Client: The target is the molybdopterin synthase sulfur carrier subunit from Chloroflexota, possibly one domain of it: MCREVPFKMELNVRLFALYRERAGQNTISVAVPDGATVADLTDEVRKRLPNLAPPEVKIVVAVNTDYADEDVILQAGDDVCLIPPVSGG

My starting nanobody is: QLQLVESGGGLVQAGGSLRLSCTASGSVDMMGWFRQGPGKEREFVAVIGSHRGSTYYVDSVKGRFTISRDNAKNTLYLQMNSLKSEDTAVYYCAAFVLGDEPEVYWGKGTRVTVSS

How does it sit?

Consultant: The structures and every gain or loss in binding are computed, with no measurement to confirm them. Numbering runs sequentially along each chain, without an antibody scheme.

The binder's Phe96, Leu98, Pro102 and Val104 gather around target Phe16, with the first two also reaching Ile83. Binder Met30, Val47, Ser54 and Tyr56 surround target Tyr67, while framework residues Phe34, Arg42 and Phe44 meet the target's tail from Pro85 to Ser87.

Client: What does G49A+V104I do?

Consultant: Gly49 grazes target Asp66 and Tyr67, and Val104 rests on target Phe16. Predicted affinity is lower. No reliable pose emerges, so contacts cannot explain the loss, and the starting design stays.

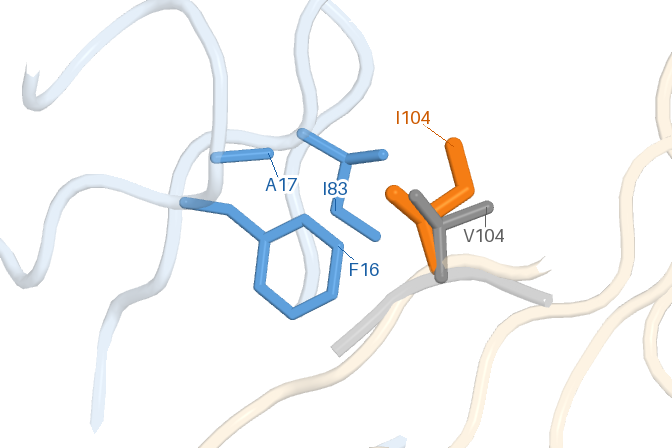
V104I is shown with the old side chain gray, the new one orange, and target Phe16, Ala17 and Ile83 blue. These views use one predicted model apiece and draw its polar contacts as dashes; the text counts only contacts that most of the models share.

Client: And S50W+Y56W?

Consultant: Ser50's backbone hydrogen-bonds to target Asp66, and Tyr56 lies against target Lys58 and Tyr67. The modelled interface improves greatly, making this the running best. Both tryptophans keep those contacts, binder Phe44 gains target Val60 and Pro84, and binder His51 bonds to the backbone of target Thr65. A broader ring at 56 may cover its partners better, though either substitution could be responsible.

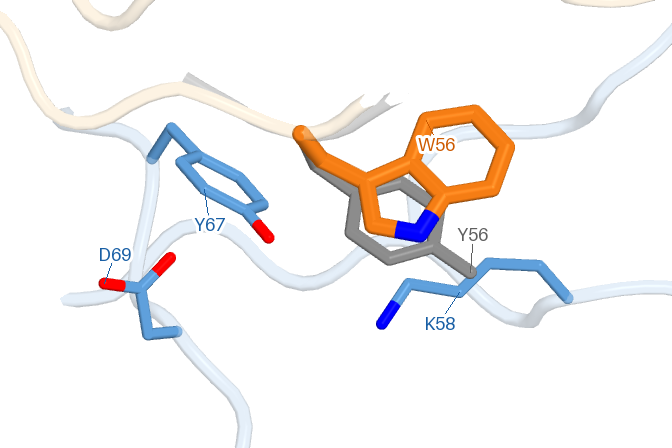
Y56W appears beside target Lys58, Tyr67 and Asp69.

Client: How about S54L+F96Y+V104E?

Consultant: Ser54 touches target Tyr67, Phe96 meets target Phe16 and Ile83, and Val104 now only brushes Phe16. This variant is predicted to be strongly deleterious. The partners persist, with Glu104 pressing on target Phe16, so a charge against that ring may be part of the cost.

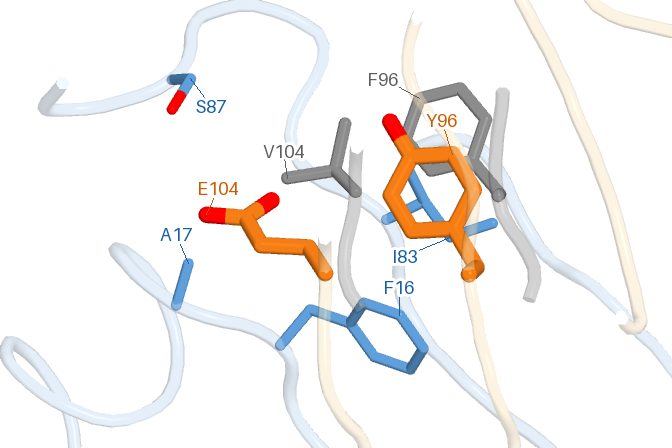
V104E and F96Y are drawn with target Phe16, Ala17, Ile83 and Ser87.

Client: What about D29I+E103R+V104L?

Consultant: Asp29 contacts target Thr65, while Glu103 and Val104 skim target Phe16. Predicted affinity is much lower. The binder's placement becomes uncertain, leaving the cause open.

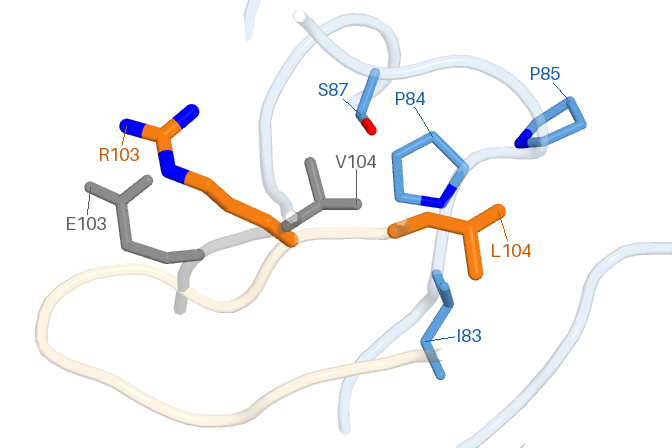
V104L and E103R are shown with target Ile83, Pro84, Pro85 and Ser87.

Client: And S54L+F96Y, keeping Val104?

Consultant: Again Ser54 starts on target Tyr67, and Phe96 on target Phe16 and Ile83. The pair is expected to reduce affinity. Leu54 keeps its partner, but Tyr96 leaves target Phe16 and binder Leu98 loses its backbone bond to target Arg14. The drop is milder than with V104E included, suggesting that glutamate does harm of its own.

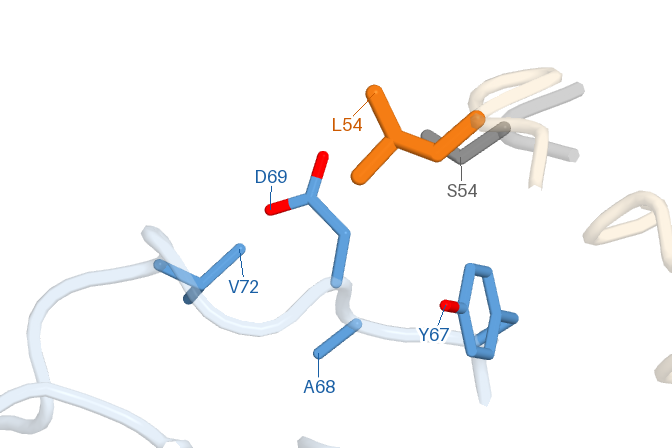
S54L appears with target Tyr67, Ala68, Asp69 and Val72.

Client: What happens with W56E+D100E?

Consultant: Trp56 covers target Lys58 and Tyr67, and Asp100 hardly reaches target Arg14. The modelled interface deteriorates sharply. The glutamates keep the same neighbours, but binder His51 loses its bond to target Thr65. Plausibly, a negative charge near target Lys58 cannot replace a broad aromatic surface.

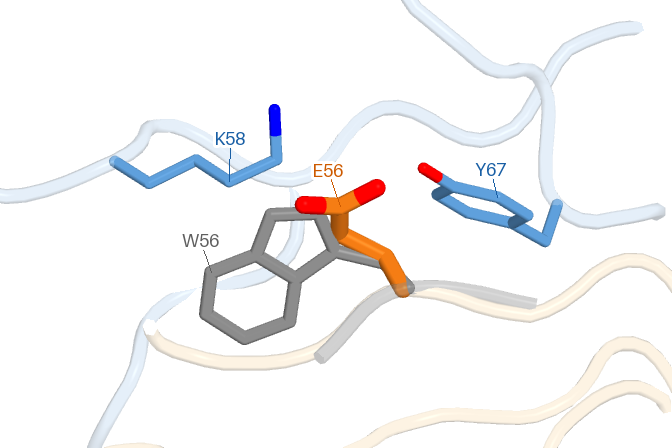
W56E is drawn beside target Lys58 and Tyr67.

Client: And V28A+M30I+H51K?

Consultant: Val28 has no stable contact, and Met30 touches target Tyr67 and Ile83. His51 bonds to the backbone of target Thr65 and leans on Asp66. Predicted affinity is higher, and all three substitutions carry forward. Ile30 adds target Ala62 and Asp66, while Lys51 hydrogen-bonds to target Thr65 and the Asn64 backbone. Snugger packing and lysine's longer reach may both contribute.

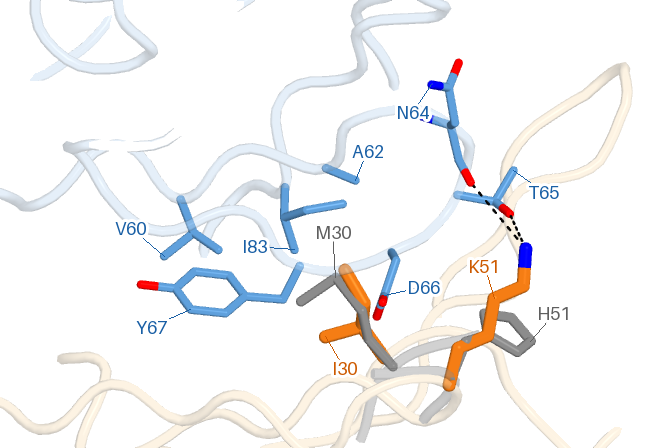
M30I and H51K appear among target Ala62, Asn64, Thr65, Asp66, Tyr67 and Ile83.

Client: How does I30Y+W50R+G99Y fare?

Consultant: Ile30 nestles among target Ala62, Asp66, Tyr67 and Ile83. Trp50 grazes target Asp66, and Gly99's backbone bonds to target Arg14. The combination is expected to reduce affinity greatly. There is no dependable pose, so crowding by the tyrosines is only a guess.

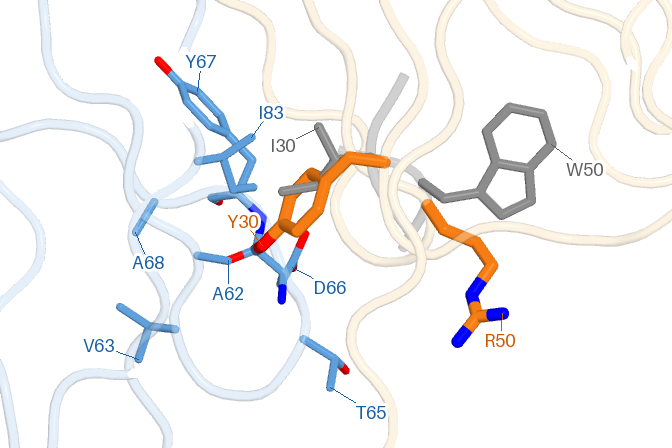
I30Y and W50R are shown with target Ala62, Asp66, Tyr67 and Ile83.

Client: What about S54R+F96Y?

Consultant: Ser54 touches target Tyr67, and Phe96 contacts target Phe16, Ile83 and Val86. This pair is predicted to be beneficial and joins the running best. Arg54 stays on target Tyr67 and forms a salt bridge with Asp69, while Tyr96 hydrogen-bonds to the backbone of target Pro84. Since F96Y loses alongside Leu54, the salt bridge may make the difference, although the background has also changed.

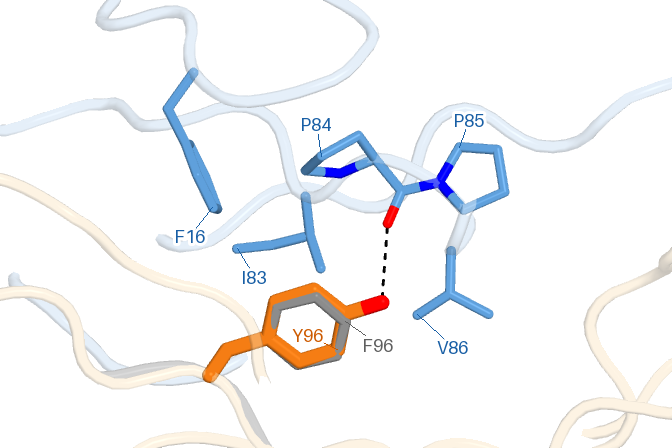
F96Y is drawn with target Phe16, Ile83, Pro84 and Val86.

Client: And G49K+R52L+P102S?

Consultant: Gly49 brushes target Asp66 and Tyr67, Arg52's backbone bonds to that aspartate, and Pro102 sits on target Phe16 and Cys81. Predicted affinity is far lower. No trustworthy pose explains it, though lysine may need room that glycine does not, and serine may loosen the loop.

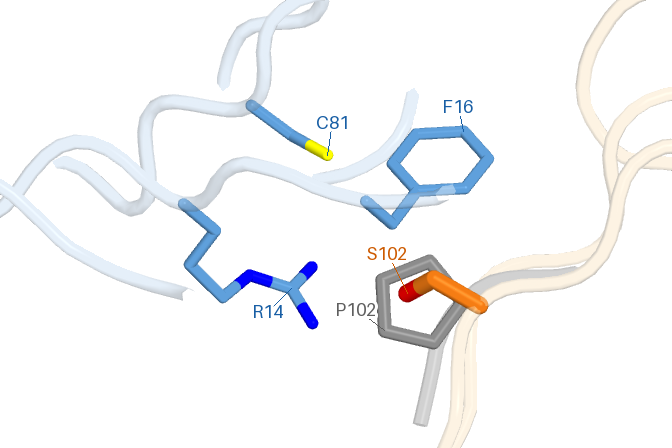
P102S, laid onto the earlier design's pose, appears with target Arg14, Phe16 and Cys81.

Client: What does K51R+Y96F do?

Consultant: Lys51 bonds to target Thr65 and touches Asp66. Tyr96 lies on target Phe16 and Ile83 and bonds to Pro84. The modelled interface deteriorates. Arg51 bonds to target Asn64 and Thr65, and Phe96 keeps the ring contacts but lacks the hydroxyl for target Pro84, a plausible source of the loss.

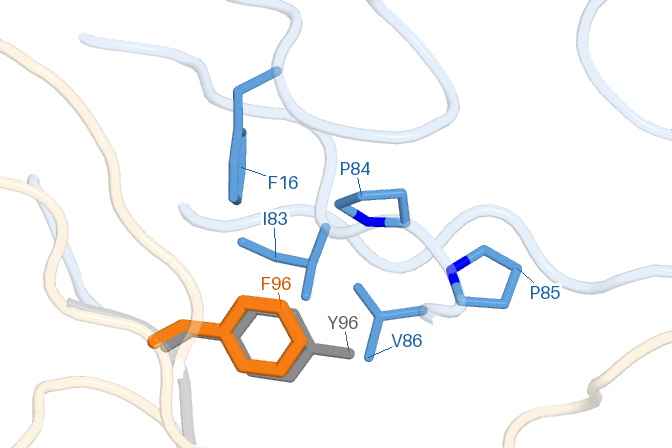
Y96F is shown beside target Phe16, Ile83 and Pro84.

Client: And Y96A+D100Y?

Consultant: Tyr96 spans target Phe16, Ile83 and Pro84, whereas Asp100 just skims target Arg14. The variant is predicted to be highly deleterious. Ala96 retains only target Ile83 and Tyr100 remains peripheral, so the missing ring at 96 is the likelier cause.

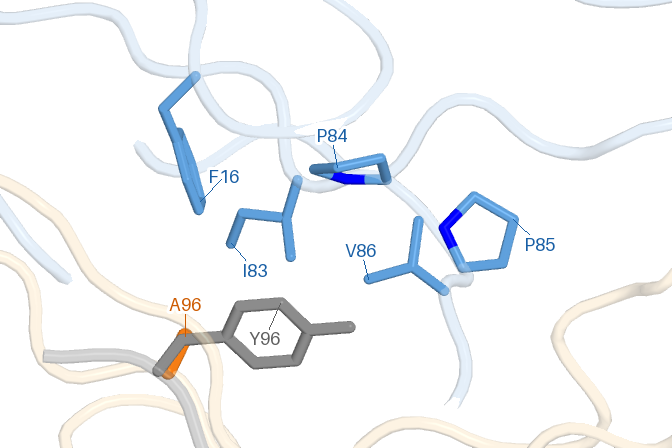
Y96A appears with target Phe16, Ile83 and Pro84.

Client: How about Y96W+L98S?

Consultant: Tyr96 and Leu98 share target Phe16 and Ile83, and reach target Pro84 and Thr65 respectively. Predicted affinity is much lower. Trp96 keeps only target Ile83, and Ser98 only target Thr65, probably leaving the hydrophobic patch poorly covered.

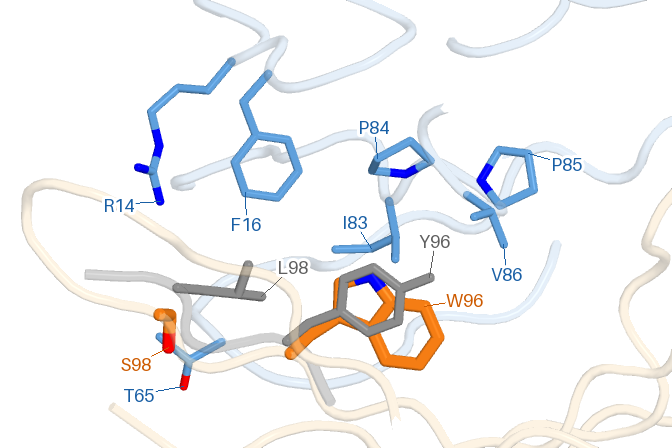
Y96W and L98S are drawn with target Phe16, Thr65, Ile83 and Pro84.

Client: And Y96R+D100T?

Consultant: Tyr96 holds target Phe16, Ile83 and Pro84, with Asp100 at the edge of target Arg14. These substitutions are expected to reduce affinity severely. The pose is unresolved, but a charged side chain at 96 would presumably suit that nonpolar surface poorly.

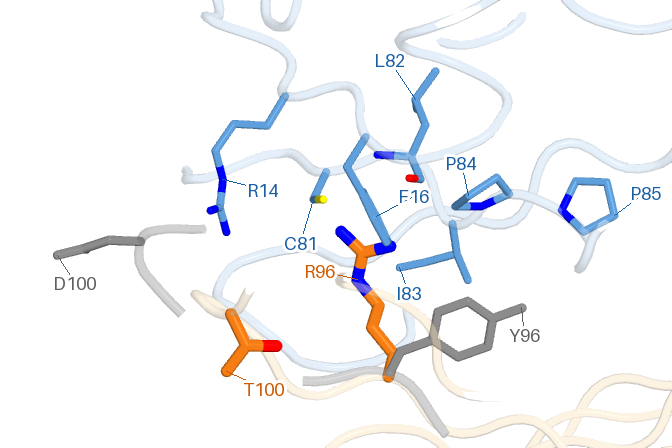
Y96R and D100T, laid onto the earlier design's pose, appear with target Arg14, Phe16, Ile83 and Pro84.

Client: What happens with I30M+T55I+P102L?

Consultant: Ile30 contacts target Tyr67 and Ile83, Thr55 grazes target Tyr67 and Asp69, and Pro102 meets target Phe16 and Cys81. Predicted affinity is lower. Met30 adds target Val60, and Leu102 trades target Cys81 for Ile83. Binder Arg42 and Phe44 lose contacts with the target's tail, which may outweigh the gains.

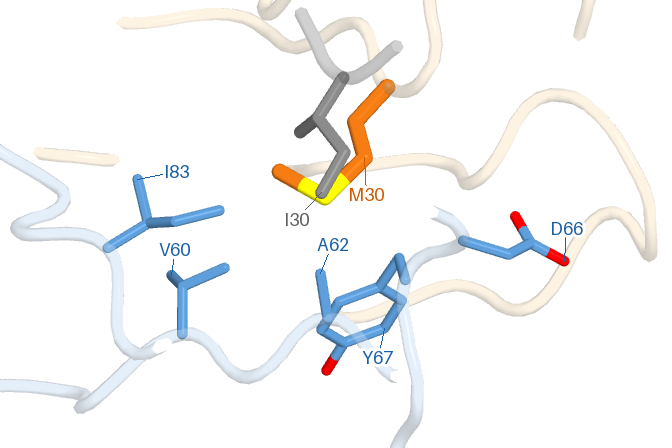
I30M is shown among target Val60, Ala62, Tyr67 and Ile83.

Client: And Y96W+P102D?

Consultant: Tyr96 and Pro102 flank target Phe16, with the tyrosine bonded to target Pro84 and the proline touching target Cys81. The modelled interface deteriorates markedly. Asp102 gains a salt bridge with target Arg14, but the Cys81 contact and Pro84 bond disappear. The new charge pair apparently cannot compensate.

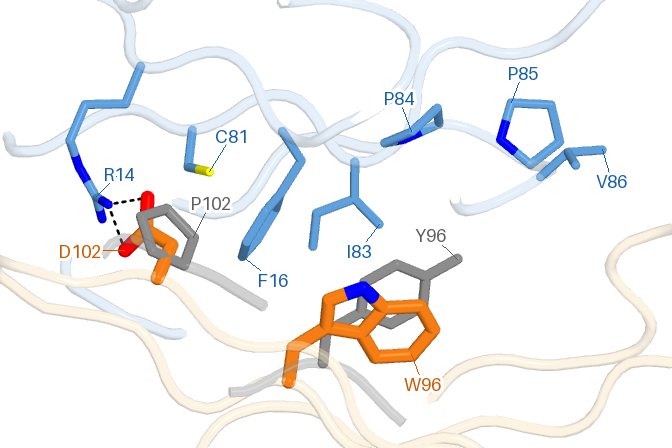
Y96W and P102D appear with target Arg14, Phe16, Cys81 and Pro84.

Client: What about T55S+L98I?

Consultant: Thr55 lightly touches target Tyr67 and Asp69, and Leu98 rests on target Phe16, Thr65 and Ile83. The pair is predicted to be strongly deleterious. Ser55 stays marginal, while Ile98 keeps only target Thr65. Branching nearer the backbone may deny isoleucine the reach of leucine.

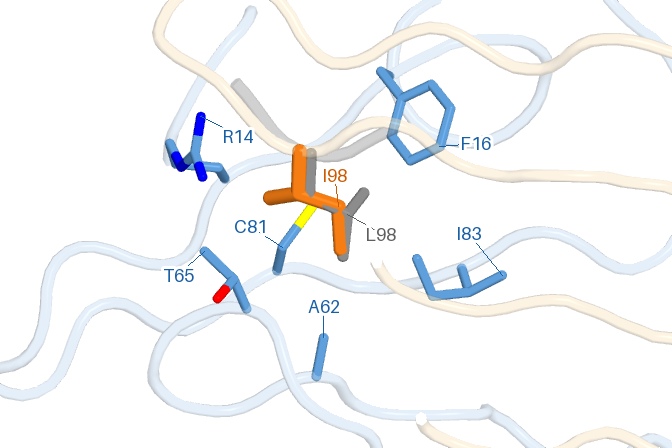
L98I is drawn with target Phe16, Thr65 and Ile83.

Client: And W56Y+L98F?

Consultant: Trp56 lies on target Lys58 and Tyr67, and Leu98 on target Phe16, Thr65 and Ile83. Predicted affinity is far lower. Tyr56 keeps its partners and Phe98 adds target Ala62 and Cys81, yet binder Ile30 loses target Ile83 and binder Arg42 loses target Val86 and Ser87. The bulkier residue at 98 may shift the binder, or the smaller ring at 56 may cover too little.

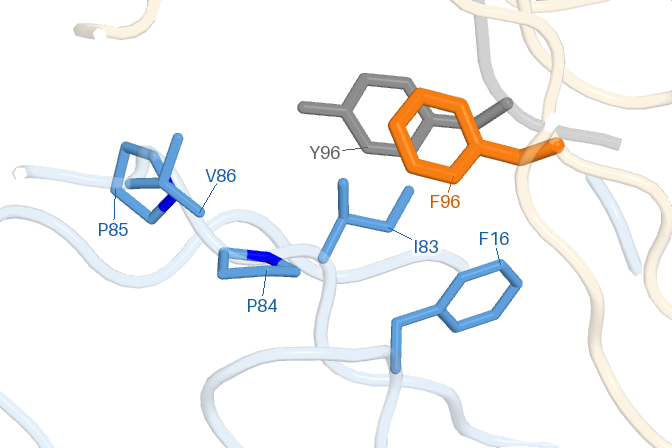
Y96F is shown with target Phe16, Ile83 and Pro84.

Client: That Y96F substitution belongs to K51Y+Y96F, the variant that comes just before W56Y+L98F. How does it fare against the same running best?

Consultant: Lys51 bonds to target Thr65 and touches Asp66, while Tyr96 bonds to target Pro84. It is expected to reduce affinity greatly. No convincing pose remains, so the loss of those hydrogen bonds is a tentative explanation. Neither it nor W56Y+L98F carries forward.

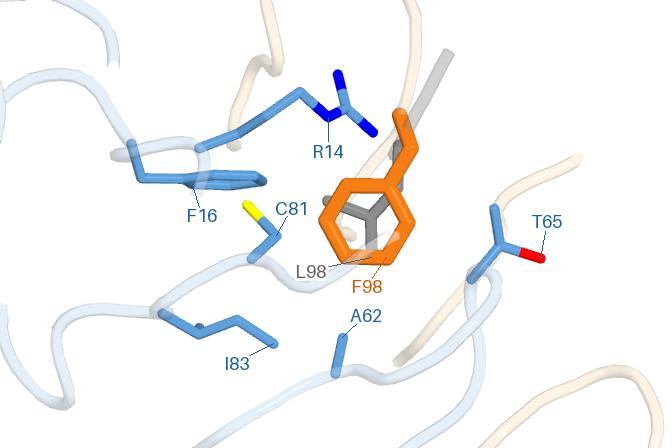
L98F appears among target Phe16, Ala62, Thr65, Cys81 and Ile83.

Client: Which design is best overall?

Consultant: The one carrying V28A+M30I+S50W+H51K+S54R+Y56W+F96Y, with a confidently modelled interface and predicted affinity far above the start: QLQLVESGGGLVQAGGSLRLSCTASGSADIMGWFRQGPGKEREFVAVIGWKRGRTWYVDSVKGRFTISRDNAKNTLYLQMNSLKSEDTAVYYCAAYVLGDEPEVYWGKGTRVTVSS

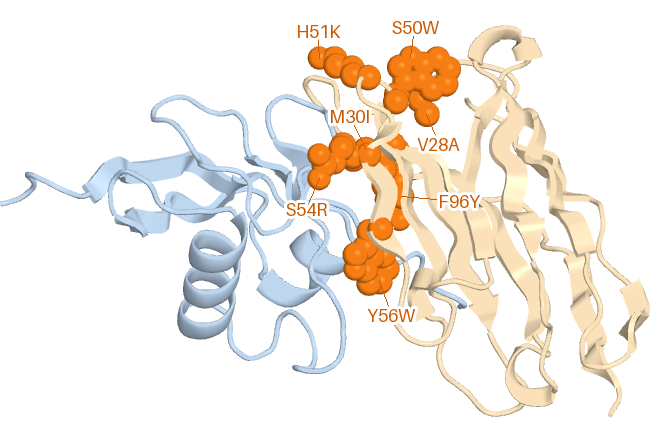
The final complex shows the target in pale blue and the binder in pale orange, with side chains that differ from the start as orange spheres.

Client: What does this target want from a binder?

Consultant: The predictions favor closely fitted cover for target Phe16 and Ile83: binder Tyr96, which also bonds to the target backbone, with Leu98, Pro102 and Val104. Around target Tyr67, they favor compact, hydrophobic Ile30 and broad, aromatic Trp56. Long basic side chains suit the polar edge, with Lys51 at target Thr65 and Asp66, and Arg54 at target Asp69. Binder Phe34, Arg42 and Phe44 hold the target's tail.

They disfavor variants that remove the ring at 96, reshape Leu98, replace Gly49 or Gly99, or put acids at 56, 102 or 104. Added contacts are no guarantee of a gain, and because the substitutions come in groups, most single-position preferences remain inferences.